# Designing a minibinder for an Arabidopsis mitochondrial glycoprotein family protein

The target is a mitochondrial glycoprotein family protein from Arabidopsis.

Target sequence: MAFACCVRKSATKLASVCGRVRSISAVMNHPSLDFNPSPMSPFVSRGFFNSMAVDKLSPEQSLHLVIDSELNSALQTDDPNLEQNEEMAPGSFPFKIRDKPGDQSVTLTAYYNDEHIHIDVGMPYLGDDVIDVFGPRNDELSFPLVVTVTKKNAVRIEFTCNAYADYIDLTDLTVHDYPFPMGETDWPRFKNLDDNLKKAFHRYLATRLEASITKLLHKYMVGKTKREYLLWLKNVKKFVDG

Starting binder: GATFSQVVHLLRRAIRDARHADPSDLAAIYSRALRIVRRFLEDNDASDREREVLRAAIRSLLRVIRRRLQ

Folding the sequences together gives this model.
């Protein structure tokens, strides 16, 4: 299931890297080029001598070169989201973060007054989506999340949401009554509720997950997505190198 | 309605829950997952690719549940 999402994005990313031939100068300094032909001329003499040598590589050698190029390109992206910033540190950020490398989701927990707030935020399915997480439009990504608010009386509501760069879109909810057995009815559908009731639920959620916090969470999840792609590339490189 | 990314996330969550839930809750977890898929398919014209992903997710959930009941 999750594999299809990552593989499709990687394939799209590889095509995008091929389209970035303009940054090839970093690759040309690679030791596998034991002579230094003239840099590419402005009018593309098309005498880029080493591209012909690459075309004669075996499939295995070609895969090595492409994986190394992609890994190097991804690592050279200057993006503060690849590292946790100070605004997400304990004491500054009201949620405790649990983020395990390799996992498709991140868990955040906090209390709001005497309510327990649990957030399960996931990486999006990146099938045919053209938004590149390394590109300038990554603020248009949304991240699916479930926010669970549990009261002292153990009644809880699960809010099904999307996290955008600076707001939360609420699309569904489920009310659970503890200690009754876990079960859902097909009624009522959130989309069919009175608009004022929908707005009231949204306001309730927004006071627990304010826009400033949503902005930080979104930045964090962009970074998580990048870190997971890099981890995947490193594992592919281990395969190729073995 | 729910986006495909939300549905995938909910199904991933169901699979995680099935690994650790009390055996008495496994049927409810499965029923909830099927309802999530049905609602998405009713509200959307899912592509062949999306249908295959949903099918694979339900298959994975069933595999986990069967392993828990052995």
């Amino acid at each position: 299931m999750a594999f299809a999402c990552c593989v499709r994005k990687s394939a799209t990313k590889l095509a995008s890297v091929c389209g970035r031939v303009r940054s090839i100068s970093a690759v040309m300094n690679h030791p596998s080029l034991d002579f230094n032909p003239s840099p590419m001329s402005p009018f593309v003499s098309r005498g880029f001598f080493n591209s012909m040598a690459v075309d004669k590589l075996s499939p295995e050698q070609s895969l090595h070169l492409v994986i190394d190029s992609e890994l190097n390109s991804a690592l050279q992206t200057d993006d503060p989201n690849l590292e946790q910033n100070e605004e997400m540190a304990p004491g500054s950020f009201p949620f405790k973060i649990r983020d395990k490398p390799g996992d498709q989701s991140v868990t955040l927990t906090a209390y709001y007054n005497d309510e327990h707030i649990h957030i399960d935020v996931g990486m999006p399915y990146l099938g045919d989506d053209v938004i590149d997480v390394f590109g300038p439009r990554n603020d248009e990504l949304s991240f699916p999340l479930v926010v669970t608010v549990t009261k002292k009386n153990a009644v809880r509501i699960e809010f099904t949401c999307n996290a955008y760069a600076d707001y939360i879109d609420l699309t569904d909810l489920t009310v659970h009554d503890y200690p009754f057995p876990m079960g859902e009815t097909d009624w009522p559908r959130f989309k069919n509720l009175d608009d004022n009731l929908k707005k009231a639920f949204h306001r309730y959620l927004a006071t627990r997950l304010e826009a400033s916090i949503t902005k930080l969470l979104h930045k964090y999840m962009v970074g998580k997505t990048k870190r997971e792609y890099l981890l995947w590339l490193k594992n592919v490189k281990k395969f190729v190198d073995g | 309605g729910a986006t495909f990314s939300q549905v995938v996330h909910l199904l991933r969550r169901a699979i995680r829950d099935a690994r650790h839930a009390d055996p008495s809750d496994l049927a409810a977890i499965y029923s909830r997952a099927l309802r999530i898929v049905r609602r998405f398919l009713e509200d959307n014209d899912a592509s062949d690719r999306e249908r295959e992903v949903l099918r694979a997710a339900i298959r994975s959930l069933l595999r986990v549940i069967r392993r828990r009941l052995q």

All structures and binding effects here come from computation, not experiment.

## 1. D22P

Q: How is the D22P variant predicted to fare against the starting design?

A: About equally. Binder position 22 lies in a loop, where neither aspartate nor proline keeps hold of the target, which probably explains the indifference. The starting design stays.

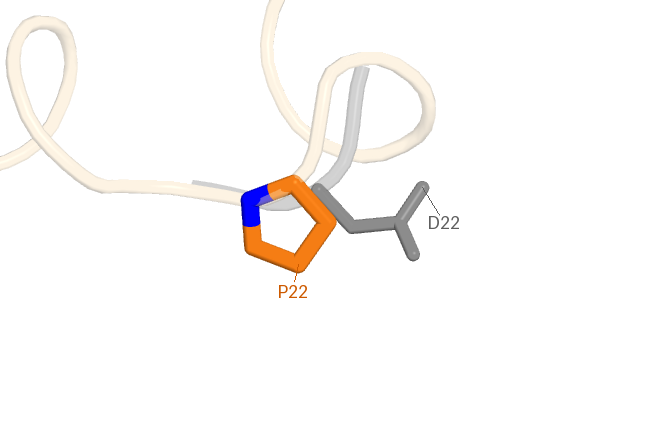
D22P, with the old side chain gray and the new one orange; target residues, blue in close-ups, are too distant to appear. In every panel, a dashed line is a polar contact in that particular model; only those that persist from model to model count as bonds in the text.

## 2. S5V+L10Y

Q: Characterise the predicted binding outcome of S5V+L10Y.

A: Severely impaired, so both replacements are dropped. In helix 1, binder Ser5 rests against target Pro124 and Pro144 and hydrogen-bonds to the backbone of target Tyr125, while binder Leu10 only grazes the target. Valine lacks serine's hydroxyl and tyrosine adds bulk, but the variant yields no reliable bound structure to show whether either matters.

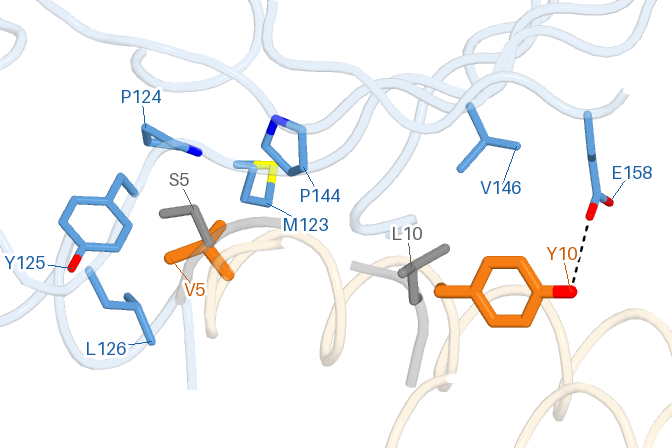
S5V+L10Y, with target Pro124, Tyr125, Pro144 and Val146.

## 3. T3H+H9F

Q: Which way does predicted affinity move with T3H+H9F?

A: Upward, making this the best design so far. In helix 1, binder Phe9 gives up histidine's hydrogen bond to the target Asp120 backbone but still lies against target Asp120, Val121, Gly122 and Pro144, and adds Leu145 as the binder shifts. A nonpolar ring plausibly suits this largely nonpolar patch. Binder His3 makes no lasting contact, though neither replacement is tested alone. Both carry forward.

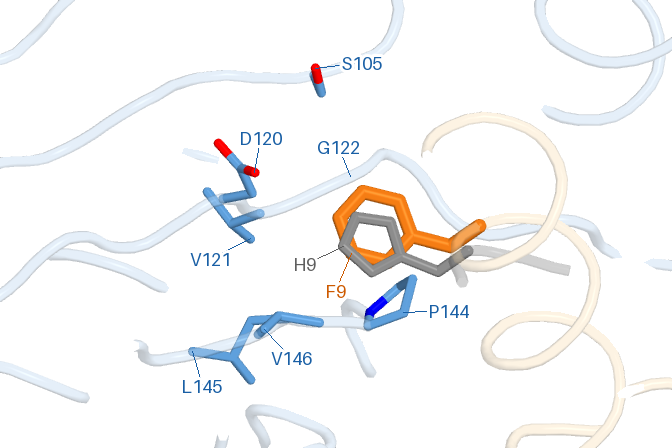
H9F, with target Asp120, Val121, Gly122, Pro144 and Leu145.

## 4. R13Q

Q: Is R13Q predicted to bind better or worse than the best design so far?

A: Worse, so it is set aside. Binder Arg13, in helix 1, forms a salt bridge with target Asp120 and leans on target Val146. Neutral glutamine offers that aspartate only a hydrogen bond, and binder Arg16 loses its own bridge to it as the binder moves. Charge pairing appears valuable here.

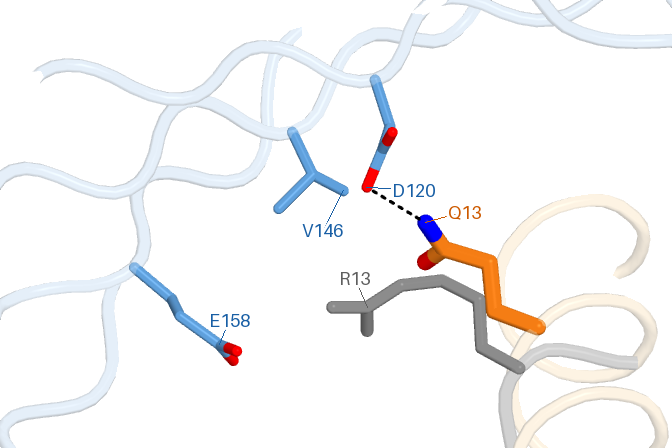
R13Q, with target Asp120, Val146 and Glu158.

## 5. R13K

Q: How is R13K expected to fare against the best design so far?

A: It fares worse, and binder Arg13 stays. Lysine preserves the charge but merely brushes target Asp120 and leaves target Val146. Charge alone seems insufficient: arginine's reach and broad guanidinium group probably matter too.

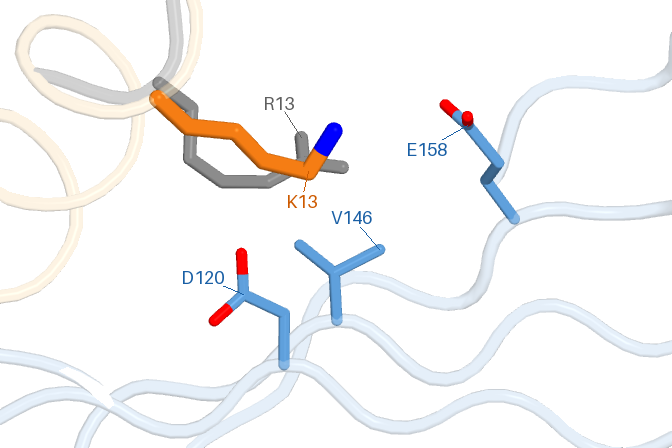
R13K, with target Asp120, Val146 and Glu158.

## 6. S5L+R49L

Q: Characterise the modelled binding of S5L+R49L.

A: Greatly impaired, and neither replacement is kept. Binder Leu5 still touches target Tyr125 but cannot hydrogen-bond to its backbone. The binder shifts, drawing its Phe4 and Val8 off that tyrosine, and position 49 in helix 3 loses its faint contact there. Position 5 is the likelier cause, although the replacements come together.

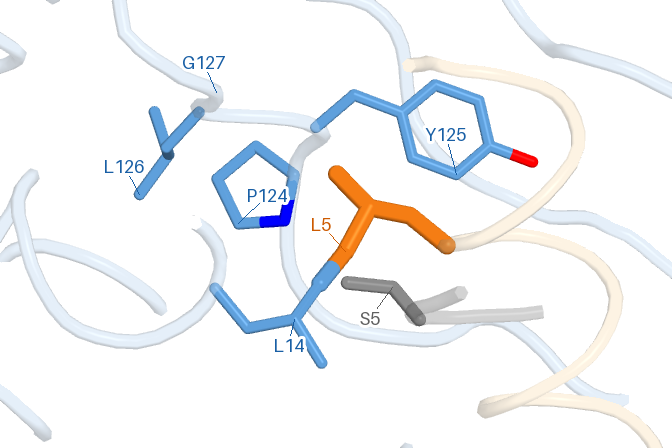
S5L, with target Pro124, Tyr125, Leu126 and Gly127.

## 7. Q6S+R32Q

Q: Where does computed affinity go with Q6S+R32Q?

A: Downward, so the pair is discarded. Binder Gln6, in helix 1, lies against target Thr160 and hydrogen-bonds to target Thr171 and the Cys161 backbone; serine seems too short to do so. In helix 2, binder Gln32 forfeits arginine's salt bridge with target Glu158. Either loss could contribute.

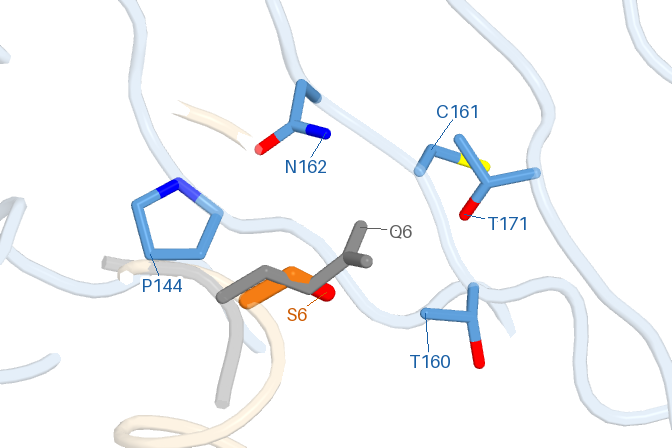
Q6S, with target Thr160, Cys161, Asn162 and Thr171.

## 8. Q6A+R49Y

Q: Is Q6A+R49Y expected to bind worse or better than the best design so far?

A: Far worse, and it is dropped. Binder Ala6 has no polar group to maintain glutamine's hydrogen bonds, while binder Tyr49 finds target Lys9. Binder Ser5 also slips off target Pro124, and binder Phe9 off target Leu145. Losing glutamine plausibly hurts, but the tyrosine may share the blame.

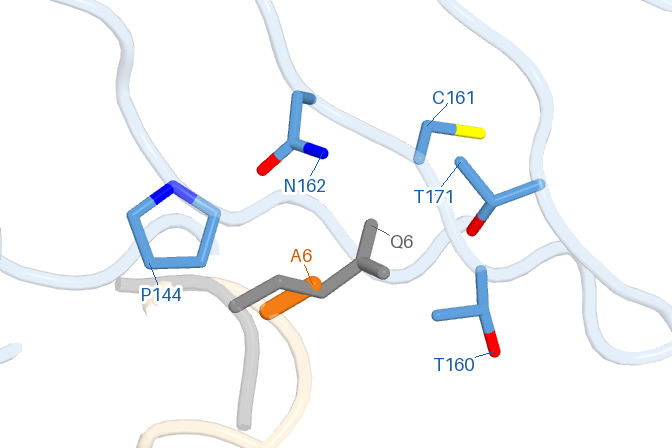
Q6A, with target Thr160, Cys161, Asn162 and Thr171.

## 9. R12Q+S31A

Q: How is R12Q+S31A predicted to fare?

A: About as well as the best design so far, which stays. In helix 1, binder Gln12 loses arginine's hydrogen bond and packing with target Asn29. In helix 2, binder Ala31 loses serine's glancing contact with target Glu184. These interactions appear dispensable.

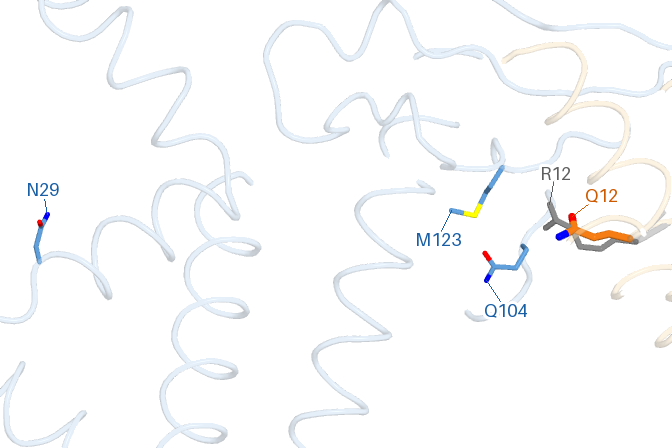
R12Q, with target Asn29, Gln104 and Met123.

## 10. Q6N+R39Q

Q: Characterise the computed effect of Q6N+R39Q.

A: Impaired binding, so neither carries forward. Binder Asn6 keeps the hydrogen bond to the target Cys161 backbone but trades target Thr171 for Asn162 as the binder shifts. Binder Gln39, in helix 2, loses arginine's salt bridges with target Asp172 and Asp186. The shorter amide, the lost bridges or both may be responsible.

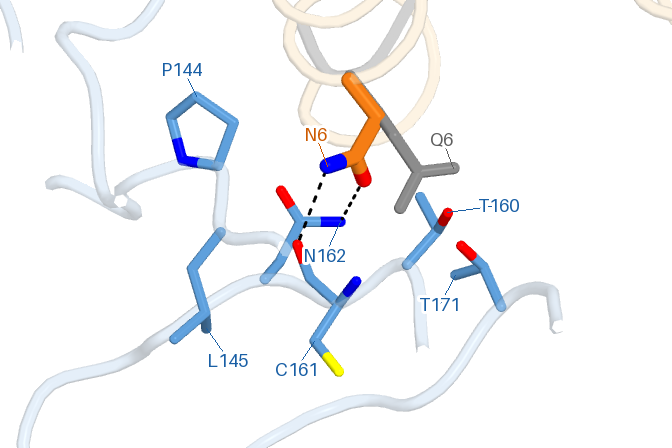
Q6N, with the old binder laid onto the new pose beside target Thr160, Cys161, Asn162 and Thr171.

## 11. R32H+R39H

Q: Which direction does predicted affinity take with R32H+R39H?

A: It stays roughly put, and the arginines are retained. Binder His32 exchanges the bridge to target Glu158 for contact with target Pro181. Binder His39 also loses its bridges but hydrogen-bonds to target Asp186, and binder Ile29 meets target Phe180. The new contacts may compensate, as may reduced repulsion from target Arg189.

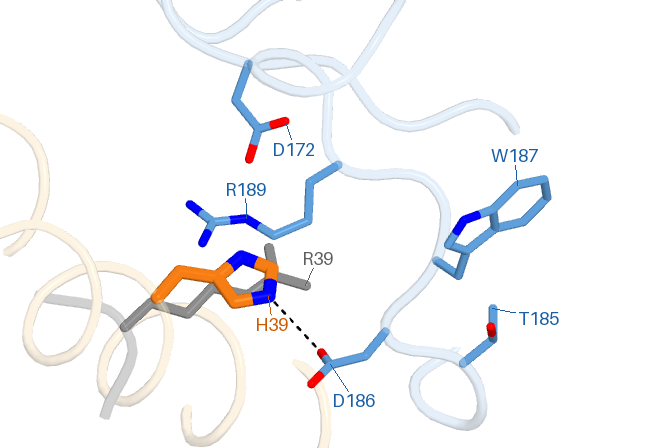
R39H, with target Asp172, Asp186, Trp187 and Arg189.

## 12. S5K

Q: Is S5K modelled as better or worse at binding than the best design so far?

A: Far worse, so binder Ser5 stays. Lysine still meets target Tyr125 but loses the hydrogen bond to its backbone and the contact with target Pro124. This replacement isolates position 5 and suggests that a small polar side chain fits there much better than a long charged one.

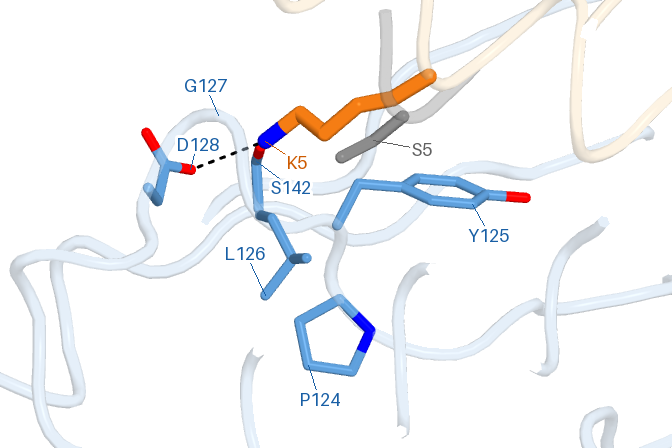
S5K, with target Pro124, Tyr125, Asp128 and Ser142.

## 13. L10I+R16Y

Q: How does L10I+R16Y fare in the predictions?

A: Worse than the best design so far, which stands. Both replacements lie in helix 1. Binder Ile10 only skims target Thr160, where leucine nestles, and binder Tyr16 abandons arginine's salt bridge with target Asp120 without finding another partner. Lost charge pairing and altered branching could each play a part.

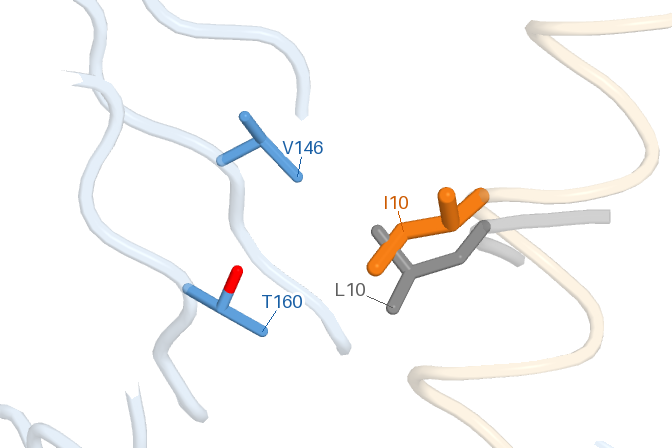
L10I, with target Val146 and Thr160.

## 14. D25Y

Q: Characterise the expected binding outcome of D25Y.

A: Improved, and this variant becomes the best design so far. Binder Asp25, in helix 2, has no stable partner on the target, whereas tyrosine settles against target Phe180 and Pro181. Binder Arg32 and Arg35 also gain contact with target Trp187, though binder Arg39 loses its bridge to target Asp172. The ring probably helps by covering additional nonpolar surface.

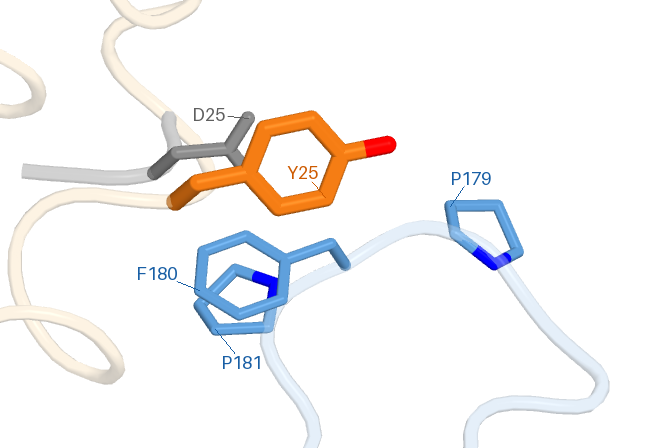
D25Y, with target Pro179, Phe180 and Pro181.

## 15. A2L+D17Y

Q: Which way does modelled affinity move with A2L+D17Y?

A: Downward, so both are dropped. From previously marginal positions in helix 1, binder Leu2 reaches target Thr160, while binder Tyr17 hydrogen-bonds to target Asp120 and touches target Pro181. However, the binder shifts, and its Ser5 loses target Pro124 and the bond to the target Tyr125 backbone. The additions seem to cost more than they bring.

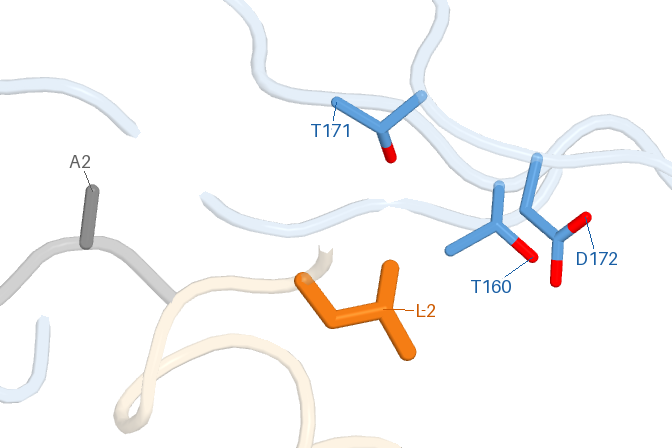
A2L, with the old binder laid onto the new pose beside target Thr160, Thr171 and Asp172.

## 16. A2V+R35H

Q: Is A2V+R35H predicted to bind worse or better than the best design so far?

A: Worse, and it is not kept. Binder Val2 meets target Asp172, while binder His35, in helix 2, swaps the salt bridge with target Asp186 for a hydrogen bond and leaves target Trp187. Again the binder moves and its Ser5 loses the bond to the target backbone. Either replacement could be at fault.

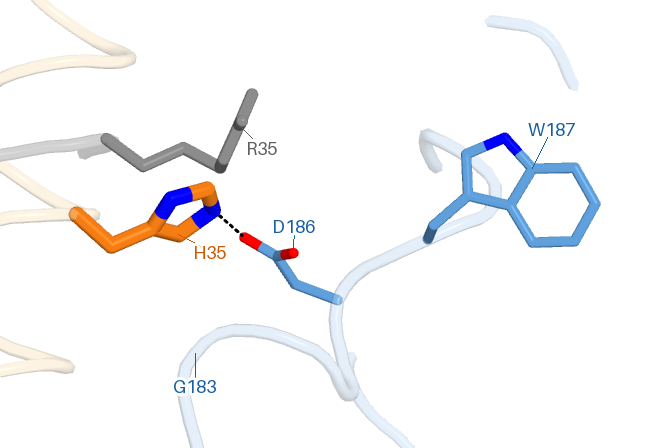
R35H, with target Gly183, Asp186 and Trp187.

## 17. S5Q+A56R

Q: How is S5Q+A56R expected to fare against the best design so far?

A: It fares worse and is set aside. Binder Gln5 keeps the bond to the target Tyr125 backbone and adds others to target Ser142 and Asn162, but leaves target Pro124. Binder Arg56, in helix 3, makes no lasting contact, and binder Arg32 loses target Thr174 and Trp187. These mixed changes give no clear explanation, though bulk at position 5 may be unwelcome.

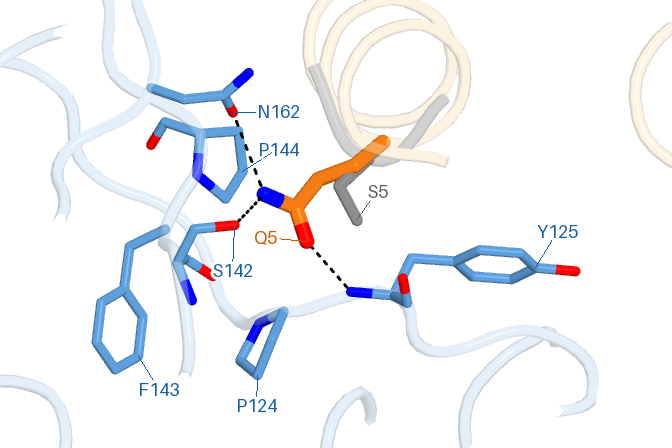
S5Q, with target Pro124, Tyr125, Ser142 and Asn162.

## 18. R35Q

Q: Characterise the predicted binding of R35Q.

A: Impaired, so binder Arg35 stays. Glutamine hydrogen-bonds to the target Thr185 backbone but gives up the salt bridge with target Asp186 and the packing against target Trp187. Binder Arg32, Ile36 and Arg39 also lose interactions with that tryptophan, suggesting that binder Arg35 helps seat its neighbours.

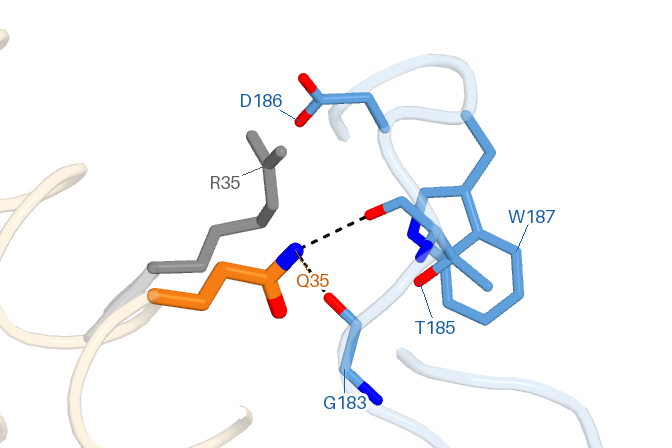
R35Q, with target Thr185, Asp186 and Trp187.

## What this target wants from a binder

The best design overall carries T3H+H9F+D25Y and is predicted to bind far better than the start, with a confidently modelled interface.

Final binder: GAHFSQVVFLLRRAIRDARHADPSYLAAIYSRALRIVRRFLEDNDASDREREVLRAAIRSLLRVIRRRLQ

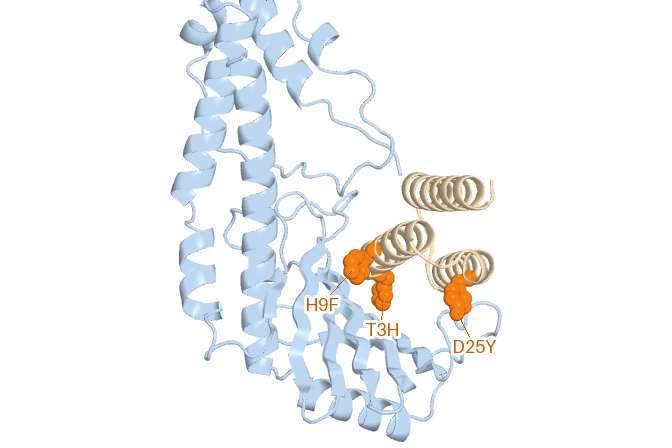
The whole final complex, with the target pale blue, the binder pale orange and the T3H+H9F+D25Y side chains as orange spheres.

In binder helix 1, the predictions favor a small polar serine at 5 against target Pro124 and Tyr125, and arginine at 13 facing target Asp120. Paired replacements also point to glutamine at 6 reaching target Cys161 and Thr171, phenylalanine at 9 on the patch around target Val121 and Leu145, leucine at 10 and arginine at 16. Binder Phe4, Val8 and Val53 gather around target Tyr125 but are never varied.

In binder helix 2, the predictions favor tyrosine at 25 on target Phe180 and Pro181, and arginine at 35 against target Asp186 and Trp187. Binder positions 32 and 39 look more flexible, since they tolerate histidine together, at least before D25Y is added.

The predictions argue against enlarging binder Ser5, shortening binder Gln6, or replacing binder Arg13 or Arg35; at position 13, even lysine falls short. They also disfavor extra contacts that come at the price of unseating binder Ser5, as in both variants with a larger residue at position 2.